Design review of an antibody Fv against an HxlR family regulator

The target was a bacterial transcriptional regulator of the HxlR family, possibly a single domain of it. The site covered mainly helices and adjoining loops, where lysines and arginines lay among hydrophobic side chains.

Target sequence: MSTKNLYDGSCRIINSLNIISGKWKLPILCKLSPGNIRYNELKRQVRGITNIMLTRSLQELASHGLVVRIQHSNIPPHVEYGLTEHGKKLIPALDALKKWGEEQADFEQHEIKGYK

Starting Fv: VH: QVQLPESGPRLVKPSETLSLTCSVSGESTYDDTDEFTWIRQHPGKGLEWIGNIYPDGYTEYSPSLKTRLTISIDTSKNQFYLRLNSATAADTAVYYCARFGVTLDDGNNTLHYEMVWGQGTTVTVSS VL: DIVMTQSPLSLPVTPGEPASISCRSSQSLLEDDDINALDWYLQKPGQSPQLLIYLASNRASGVPDRFSGSGSGTYFTLKISRVEAEDVGVYYCMQSFQAPLTFGQGTKVEIK

Modelled complex:
Amino acid sequence: MSTKNLYDGSCRIINSLNIISGKWKLPILCKLSPGNIRYNELKRQVRGITNIMLTRSLQELASHGLVVRIQHSNIPPHVEYGLTEHGKKLIPALDALKKWGEEQADFEQHEIKGYK
Amino acid sequence: QVQLPESGPRLVKPSETLSLTCSVSGESTYDDTDEFTWIRQHPGKGLEWIGNIYPDGYTEYSPSLKTRLTISIDTSKNQFYLRLNSATAADTAVYYCARFGVTLDDGNNTLHYEMVWGQGTTVTVSS
Amino acid sequence: DIVMTQSPLSLPVTPGEPASISCRSSQSLLEDDDINALDWYLQKPGQSPQLLIYLASNRASGVPDRFSGSGSGTYFTLKISRVEAEDVGVYYCMQSFQAPLTFGQGTKVEIK
Repeated sequence: MSTKNLYDGSCRIINSLNIISGKWKLPILCKLSPGNIRYNELKRQVRGITNIMLTRSLQELASHGLVVRIQHSNIPPHVEYGLTEHGKKLIPALDALKKWGEEQADFEQHEIKGYK
Repeated sequence: QVQLPESGPRLVKPSETLSLTCSVSGESTYDDTDEFTWIRQHPGKGLEWIGNIYPDGYTEYSPSLKTRLTISIDTSKNQFYLRLNSATAADTAVYYCARFGVTLDDGNNTLHYEMVWGQGTTVTVSS
Repeated sequence: DIVMTQSPLSLPVTPGEPASISCRSSQSLLEDDDINALDWYLQKPGQSPQLLIYLASNRASGVPDRFSGSGSGTYFTLKISRVEAEDVGVYYCMQSFQAPLTFGQGTKVEIK
């Protein structure tokens, strides 16, 4: 899957972002970064996600080698999701983006809206 | 195989609590992805989602009903419940319970999508 | 809340002819380029709703191949290639993209 690339396709950042694009994938990755988590707890932490969107998003992230499904028992089923070793390499990039986003919000508060 | 009969009083007086039980019958096992749902249908109108509950008791409620709504589950009895406080005539409807599950299929990357509805029970709120 | 709007609301049909129902959402239901969180249900007279199509285009188990779904983003279509008498009832679209789950108003399909 890919979105239409308005550039010539040589920008590795654009191609990388397409893998994790959409409303739900980044929130899911952020919630998986501290460690493995059960399906229903992950659903609870990603506010507003539906069961089918969580399942489909996890399937897509797994198809790119970023997420792994870990089944602990069959009866009763006990399943967790976590980042693969490859997926963990994405975390420093997400942390950098998160930090920049906090700085951007502060910049907009002081430079655009003025002091309160 | 799996059936979800709804039960409870069919007539409820205004200001009282509307209470329904959904019994899950047939062969079934619960897992973390199972989602139990209440949906209602007003006379001559469409469907309205009420809320969800999971086997561990986590709930999600429709914003329009949230202040009056409680959904609970007892997995040892294979039952989940709807309580809607302060009933009014606007709560007159057919109430459905449903079980929804989606799992990934190994090897083929195929979703298993499953939705089983109860037969519905009519609740009338009238003085 | 995502508002779902169906058209038409009433659809008289002749058995053997095709039928088409559309559904629009107030915002995109598309995740990535290919996941559209739009489902179709049929409620036959006197019955509870049953799932026909999930994720815009996938037929549920046991659903005849005369039913097909298509569309993306904010506009979706359910088609019945040859209507049979047993296909009468009310058809609903539903978005499963985000909570709260919301339904279209329904399209009543009946034999004229």

Numbering runs sequentially along each chain, and binder residues are marked VH or VL. All structures and outcomes were computed, and none was checked by experiment. Each trial was compared with the parent sequence, the best design up to that point.

Trial 1 changed E to K at VH position 35, in CDR-H1, and was predicted to destabilize the complex severely. The glutamate had only grazed target K43 and N51, yet the variant could not be placed reliably. A positive charge near K43 may have been repelled.

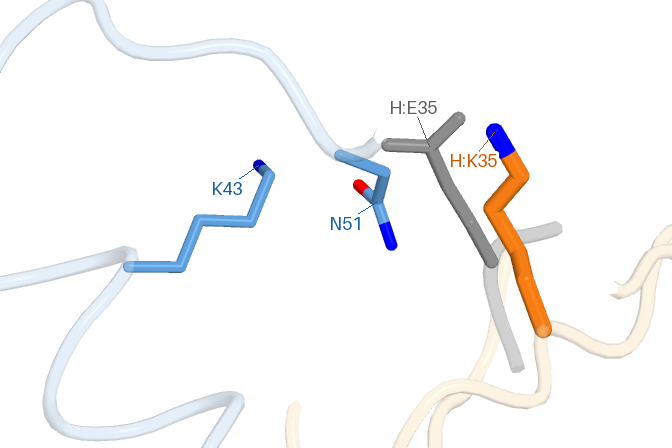
VH E35K is shown with target K43 and N51, with the old side chain gray, the new one orange and target residues blue. These views use one predicted model apiece and draw its polar contacts as dashes; only those that persist from model to model count as bonds in the text.

Trial 2 combined T to S at VH 33, V to L at VH 102 and D to A at VL 33, and was predicted to be neutral. Serine kept the threonine's packing on target Y39 and its backbone hydrogen bond to N51, suggesting the methyl group was dispensable. The longer leucine reached target N51 as well as T55. Neither residue at VL 33 made a lasting contact.

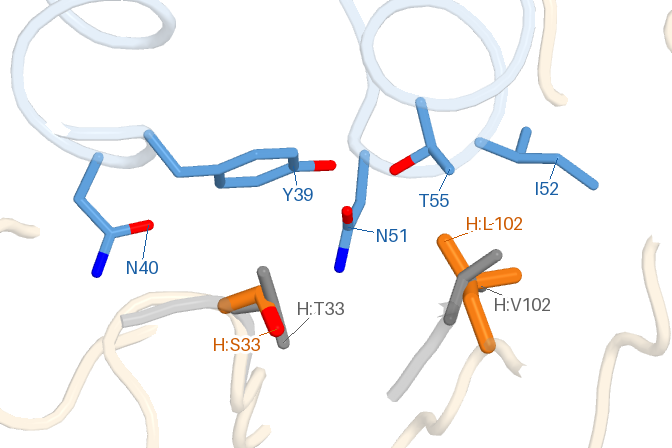
VH T33S and V102L are shown with target Y39, N40, N51, I52 and T55.

Trial 3 changed E to H at VH 35, Y to F at VH 58 and L to Y at VH 111, and was inferior by the score. Histidine hydrogen-bonded to target N51, phenylalanine still lay against R44, and tyrosine spread from R56 onto I52 and Q59. Elsewhere, some contacts with target P77 and N40 disappeared. Those losses, or removal of the acid near K43, may have outweighed the gains.

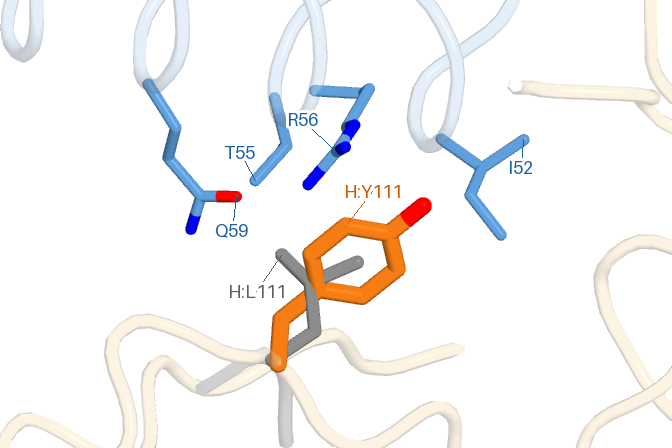
VH L111Y is shown with target I52, T55, R56 and Q59.

Trial 4 paired Y to D at VH 58 with F to K at VL 97, and was predicted to be strongly deleterious. No dependable complex emerged. The tyrosine had rested on target R44, while the phenylalanine, in CDR-L3, had packed against K23, W24 and M53. Lysine seemed a poor match for that partly greasy, partly positive patch, but either lost ring could have mattered.

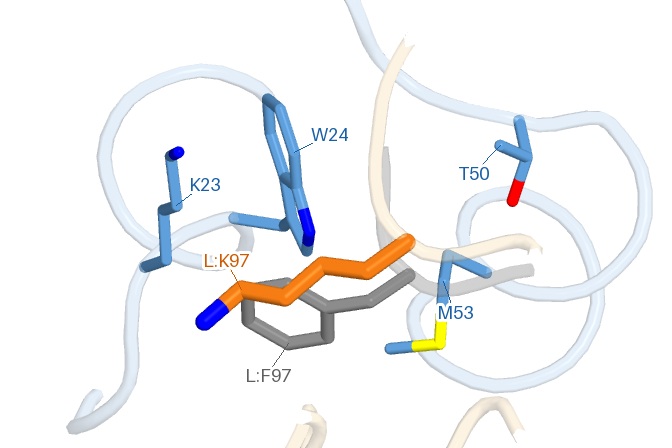
VL F97K, laid onto the earlier design's pose, is shown with target K23, W24, T50 and M53.

Trial 5, D to Q at VL 34 in CDR-L1, left predicted binding essentially unchanged. The aspartate had no consistent partner and glutamine only brushed target E60, as would be expected at the rim of an interface.

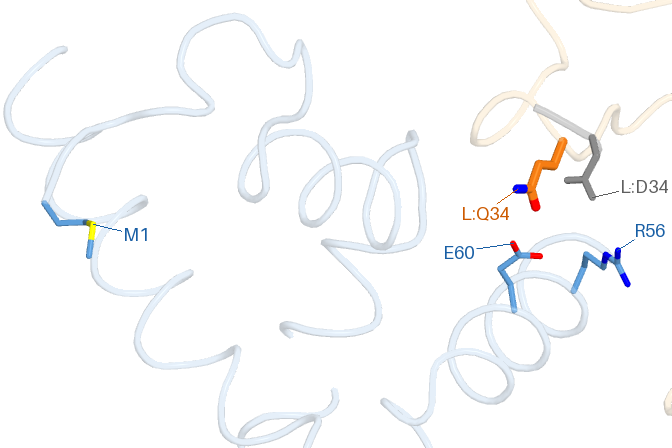
VL D34Q is shown with target M1, R56 and E60.

Trial 6 changed L to I at VH 104 and L to V at VH 111, both in CDR-H3, and was predicted to be neutral. Position 104 stayed marginal, skimming target T55 as well as Q59. Valine packed on target R56 as leucine had, so a shorter hydrophobic group appeared sufficient.

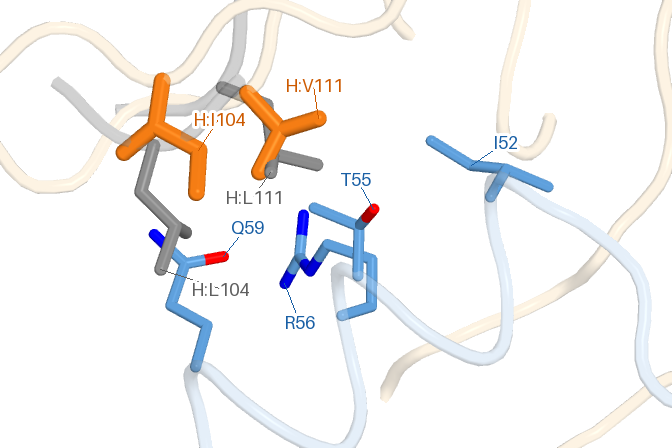
VH L111V and L104I are shown with target I52, T55, R56 and Q59.

Trial 7 brought together E to D at VH 60, L to Q at VH 104 and D to N at VL 33, and scored about level with the parent sequence. The shorter acid preserved the salt bridge to target K43. Glutamine, like leucine, scarcely met target Q59, and VL 33 remained unengaged.

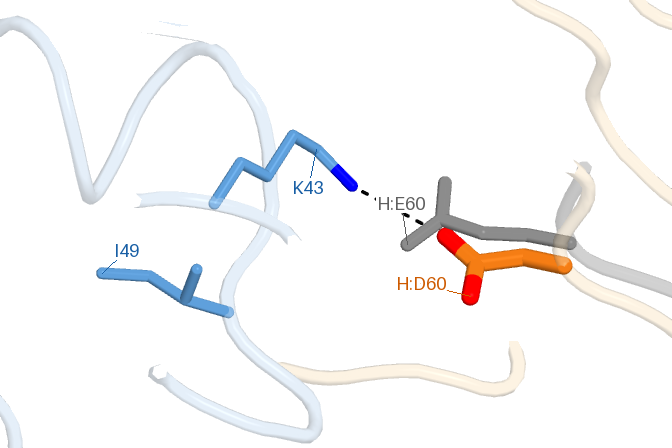
VH E60D is shown with target K43 and I49.

Trial 8 changed D to Y at VH 32, Y to W at VH 54 and L to Y at VH 104, with no real effect on predicted stability. Position 32 traded its salt bridge to target R38 and contact with N40 for packing on Y39, P77 and V79 and a hydrogen bond to R69. Tryptophan still packed on target K43 but hydrogen-bonded to N51 instead, and position 104 stayed peripheral. Gains and losses may have cancelled.

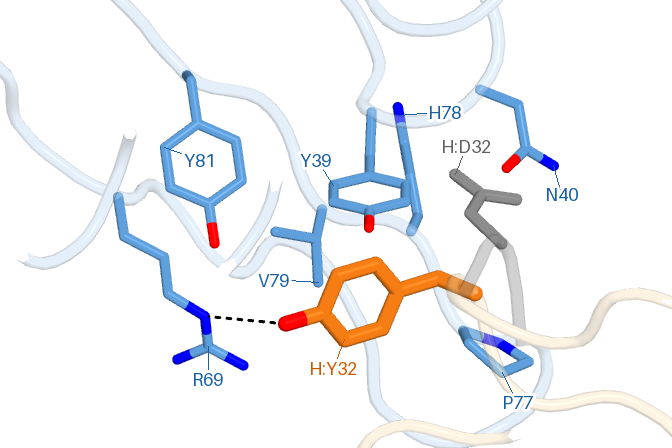
VH D32Y is shown with target Y39, N40, R69, P77, H78, V79 and Y81.

Trial 9 made the change of L to Y at VH 104 alone, and it was predicted to be neutral. A glancing contact with target Q59 gave way to an equally faint one with R69, so the ring found little to hold.

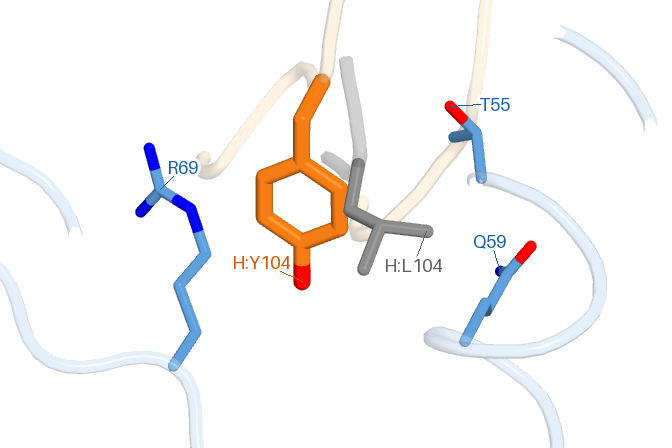
VH L104Y is shown with target T55, Q59 and R69.

Trial 10 changed E to M at VH 35, D to G at VL 34 and F to D at VL 97, and was predicted to bind far more weakly. It yielded no trustworthy pose. The acid near target K43 and the ring against W24 and M53 were both gone, and glycine may have loosened CDR-L1, so no single cause could be assigned.

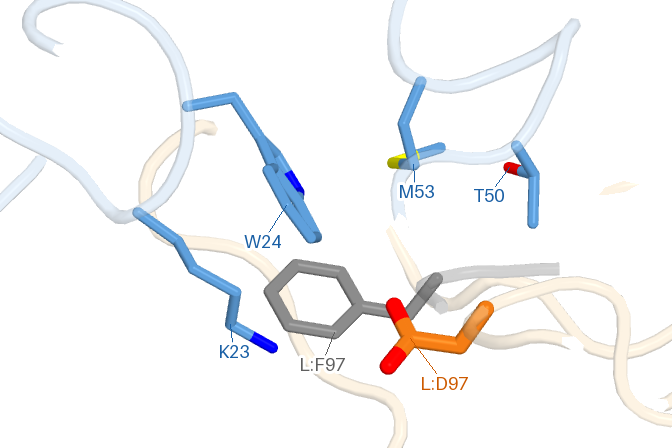
VL F97D is shown with target K23, W24, T50 and M53.

Trial 11 joined E to R at VH 35 with L to I at VL 55, and was predicted to destabilize the complex greatly. The model again found no reliable arrangement. The leucine, in CDR-L2, had packed on target I52, but arginine was the likelier cause, since lysine at VH 35 had done similar harm alone.

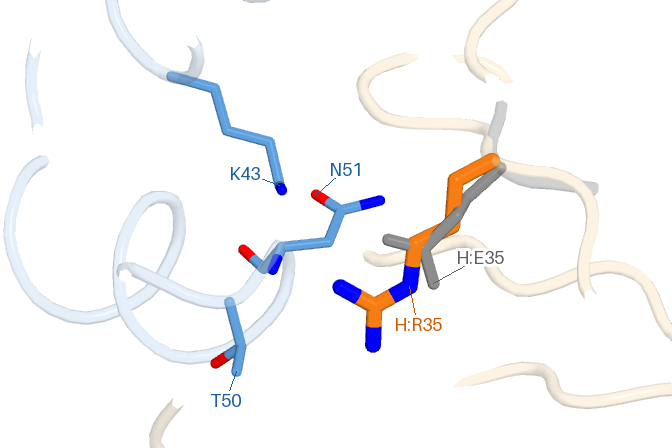
VH E35R, laid onto the earlier design's pose, is shown with target K43, T50 and N51.

Trial 12, A to L at VL 99 in CDR-L3, was predicted to be beneficial. Leucine kept the packing and main-chain hydrogen bond with target G48 and extended onto T50. The extra buried surface probably accounted for the gain, despite a lost hydrogen bond between VH D56 and target N40. This variant became the parent sequence.

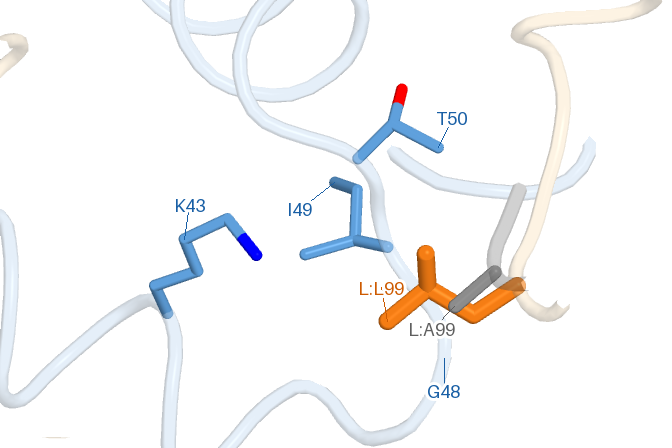
VL A99L is shown with target K43, G48, I49 and T50.

Trial 13 changed D to E at VL 33, I to L at VL 35 and F to S at VL 97, and was far inferior by the score. Position 33 lost only a faint touch on target S2 and K4, and leucine kept the packing on M53 and R56. Serine hydrogen-bonded to target K23 but gave up the ring's packing and the backbone bond to W24. VL E31 also lost its hydrogen bonds to the backbone of target K23 and W24, hinting that the ring had supported its neighbors.

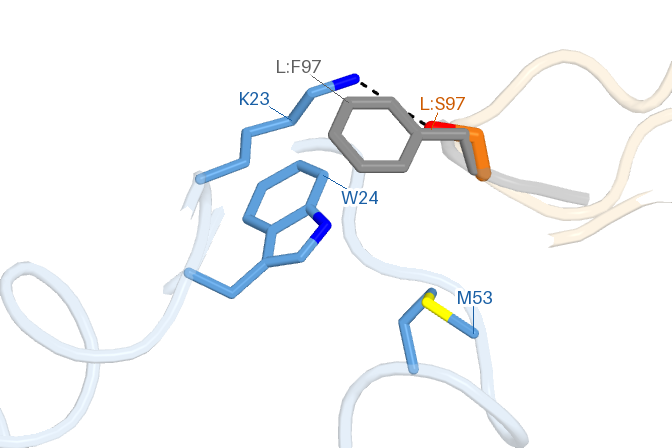
VL F97S is shown with target K23, W24 and M53.

Trial 14 changed L to T at VH 104, D to S at VL 32 and I to F at VL 35, and was predicted to bind more tightly. The aspartate had formed a salt bridge with target K25 but sat close to the like charge of E60, whereas serine hydrogen-bonded to both. Phenylalanine retained target M53 and R56 and added E60, while threonine gave up leucine's packing on T55 and Q59. Reduced repulsion and broader packing were plausible reasons, though neither was isolated. All three changes were carried forward.

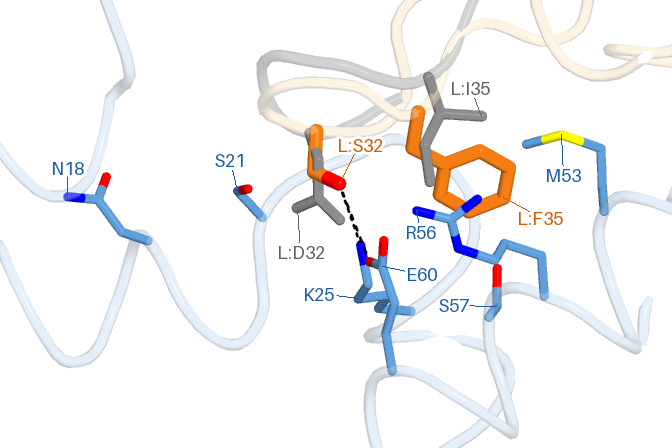
VL I35F and D32S are shown with target N18, S21, K25, M53, R56, S57 and E60.

Trial 15 paired F to T at VH 100 with D to P at VL 33, and was predicted to stabilize the complex. Threonine lost the ring's packing on target N51 and I52, and proline exchanged a hydrogen bond to S2 for light contact with R56 and E60. These contacts did not explain the gain. VL D34 did acquire a backbone hydrogen bond to target R56, so proline may have favorably shaped CDR-L1. Both changes were kept.

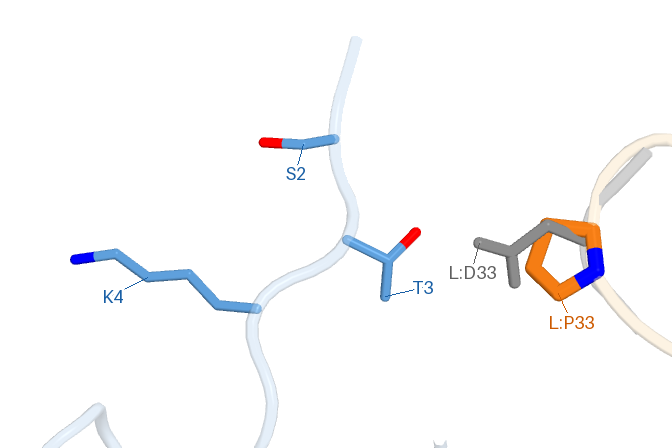
VL D33P is shown with target S2, T3 and K4.

That variant was the best overall, far superior to the start by the score and with a confidently predicted interface. It carried VH F100T and L104T with VL D32S, D33P, I35F and A99L.

Final Fv: VH: QVQLPESGPRLVKPSETLSLTCSVSGESTYDDTDEFTWIRQHPGKGLEWIGNIYPDGYTEYSPSLKTRLTISIDTSKNQFYLRLNSATAADTAVYYCARTGVTTDDGNNTLHYEMVWGQGTTVTVSS VL: DIVMTQSPLSLPVTPGEPASISCRSSQSLLESPDFNALDWYLQKPGQSPQLLIYLASNRASGVPDRFSGSGSGTYFTLKISRVEAEDVGVYYCMQSFQLPLTFGQGTKVEIK

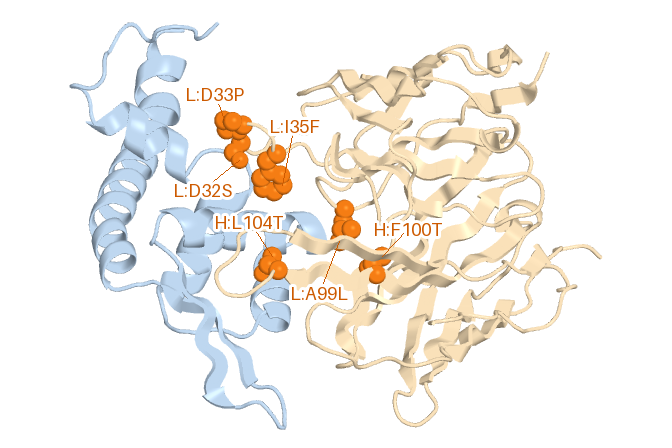
The final complex is shown with the target pale blue, the binder pale orange and side chains differing from the start as orange spheres.

For this target, the predictions favored an aromatic ring at VL 97 against target K23, W24 and M53, with VL E31 bonding to the nearby backbone. They favored leucine at VL 99 over target G48 and T50. In CDR-L1 they favored, in combination, a small neutral hydroxyl at VL 32 between target K25 and E60, proline at VL 33 and phenylalanine at VL 35 across M53 and R56. Around target K43, the best design kept glutamate at VH 35, an aromatic at VH 54 and an acid at VH 60, while VH 104 accepted varied side chains.

The predictions argued most clearly against a positive charge at VH 35. Every variant lacking the glutamate there or the ring at VL 97 fared worse, although most carried other changes too. An acid beside target E60 also looked worth avoiding, and extra contacts alone did not guarantee tighter predicted binding.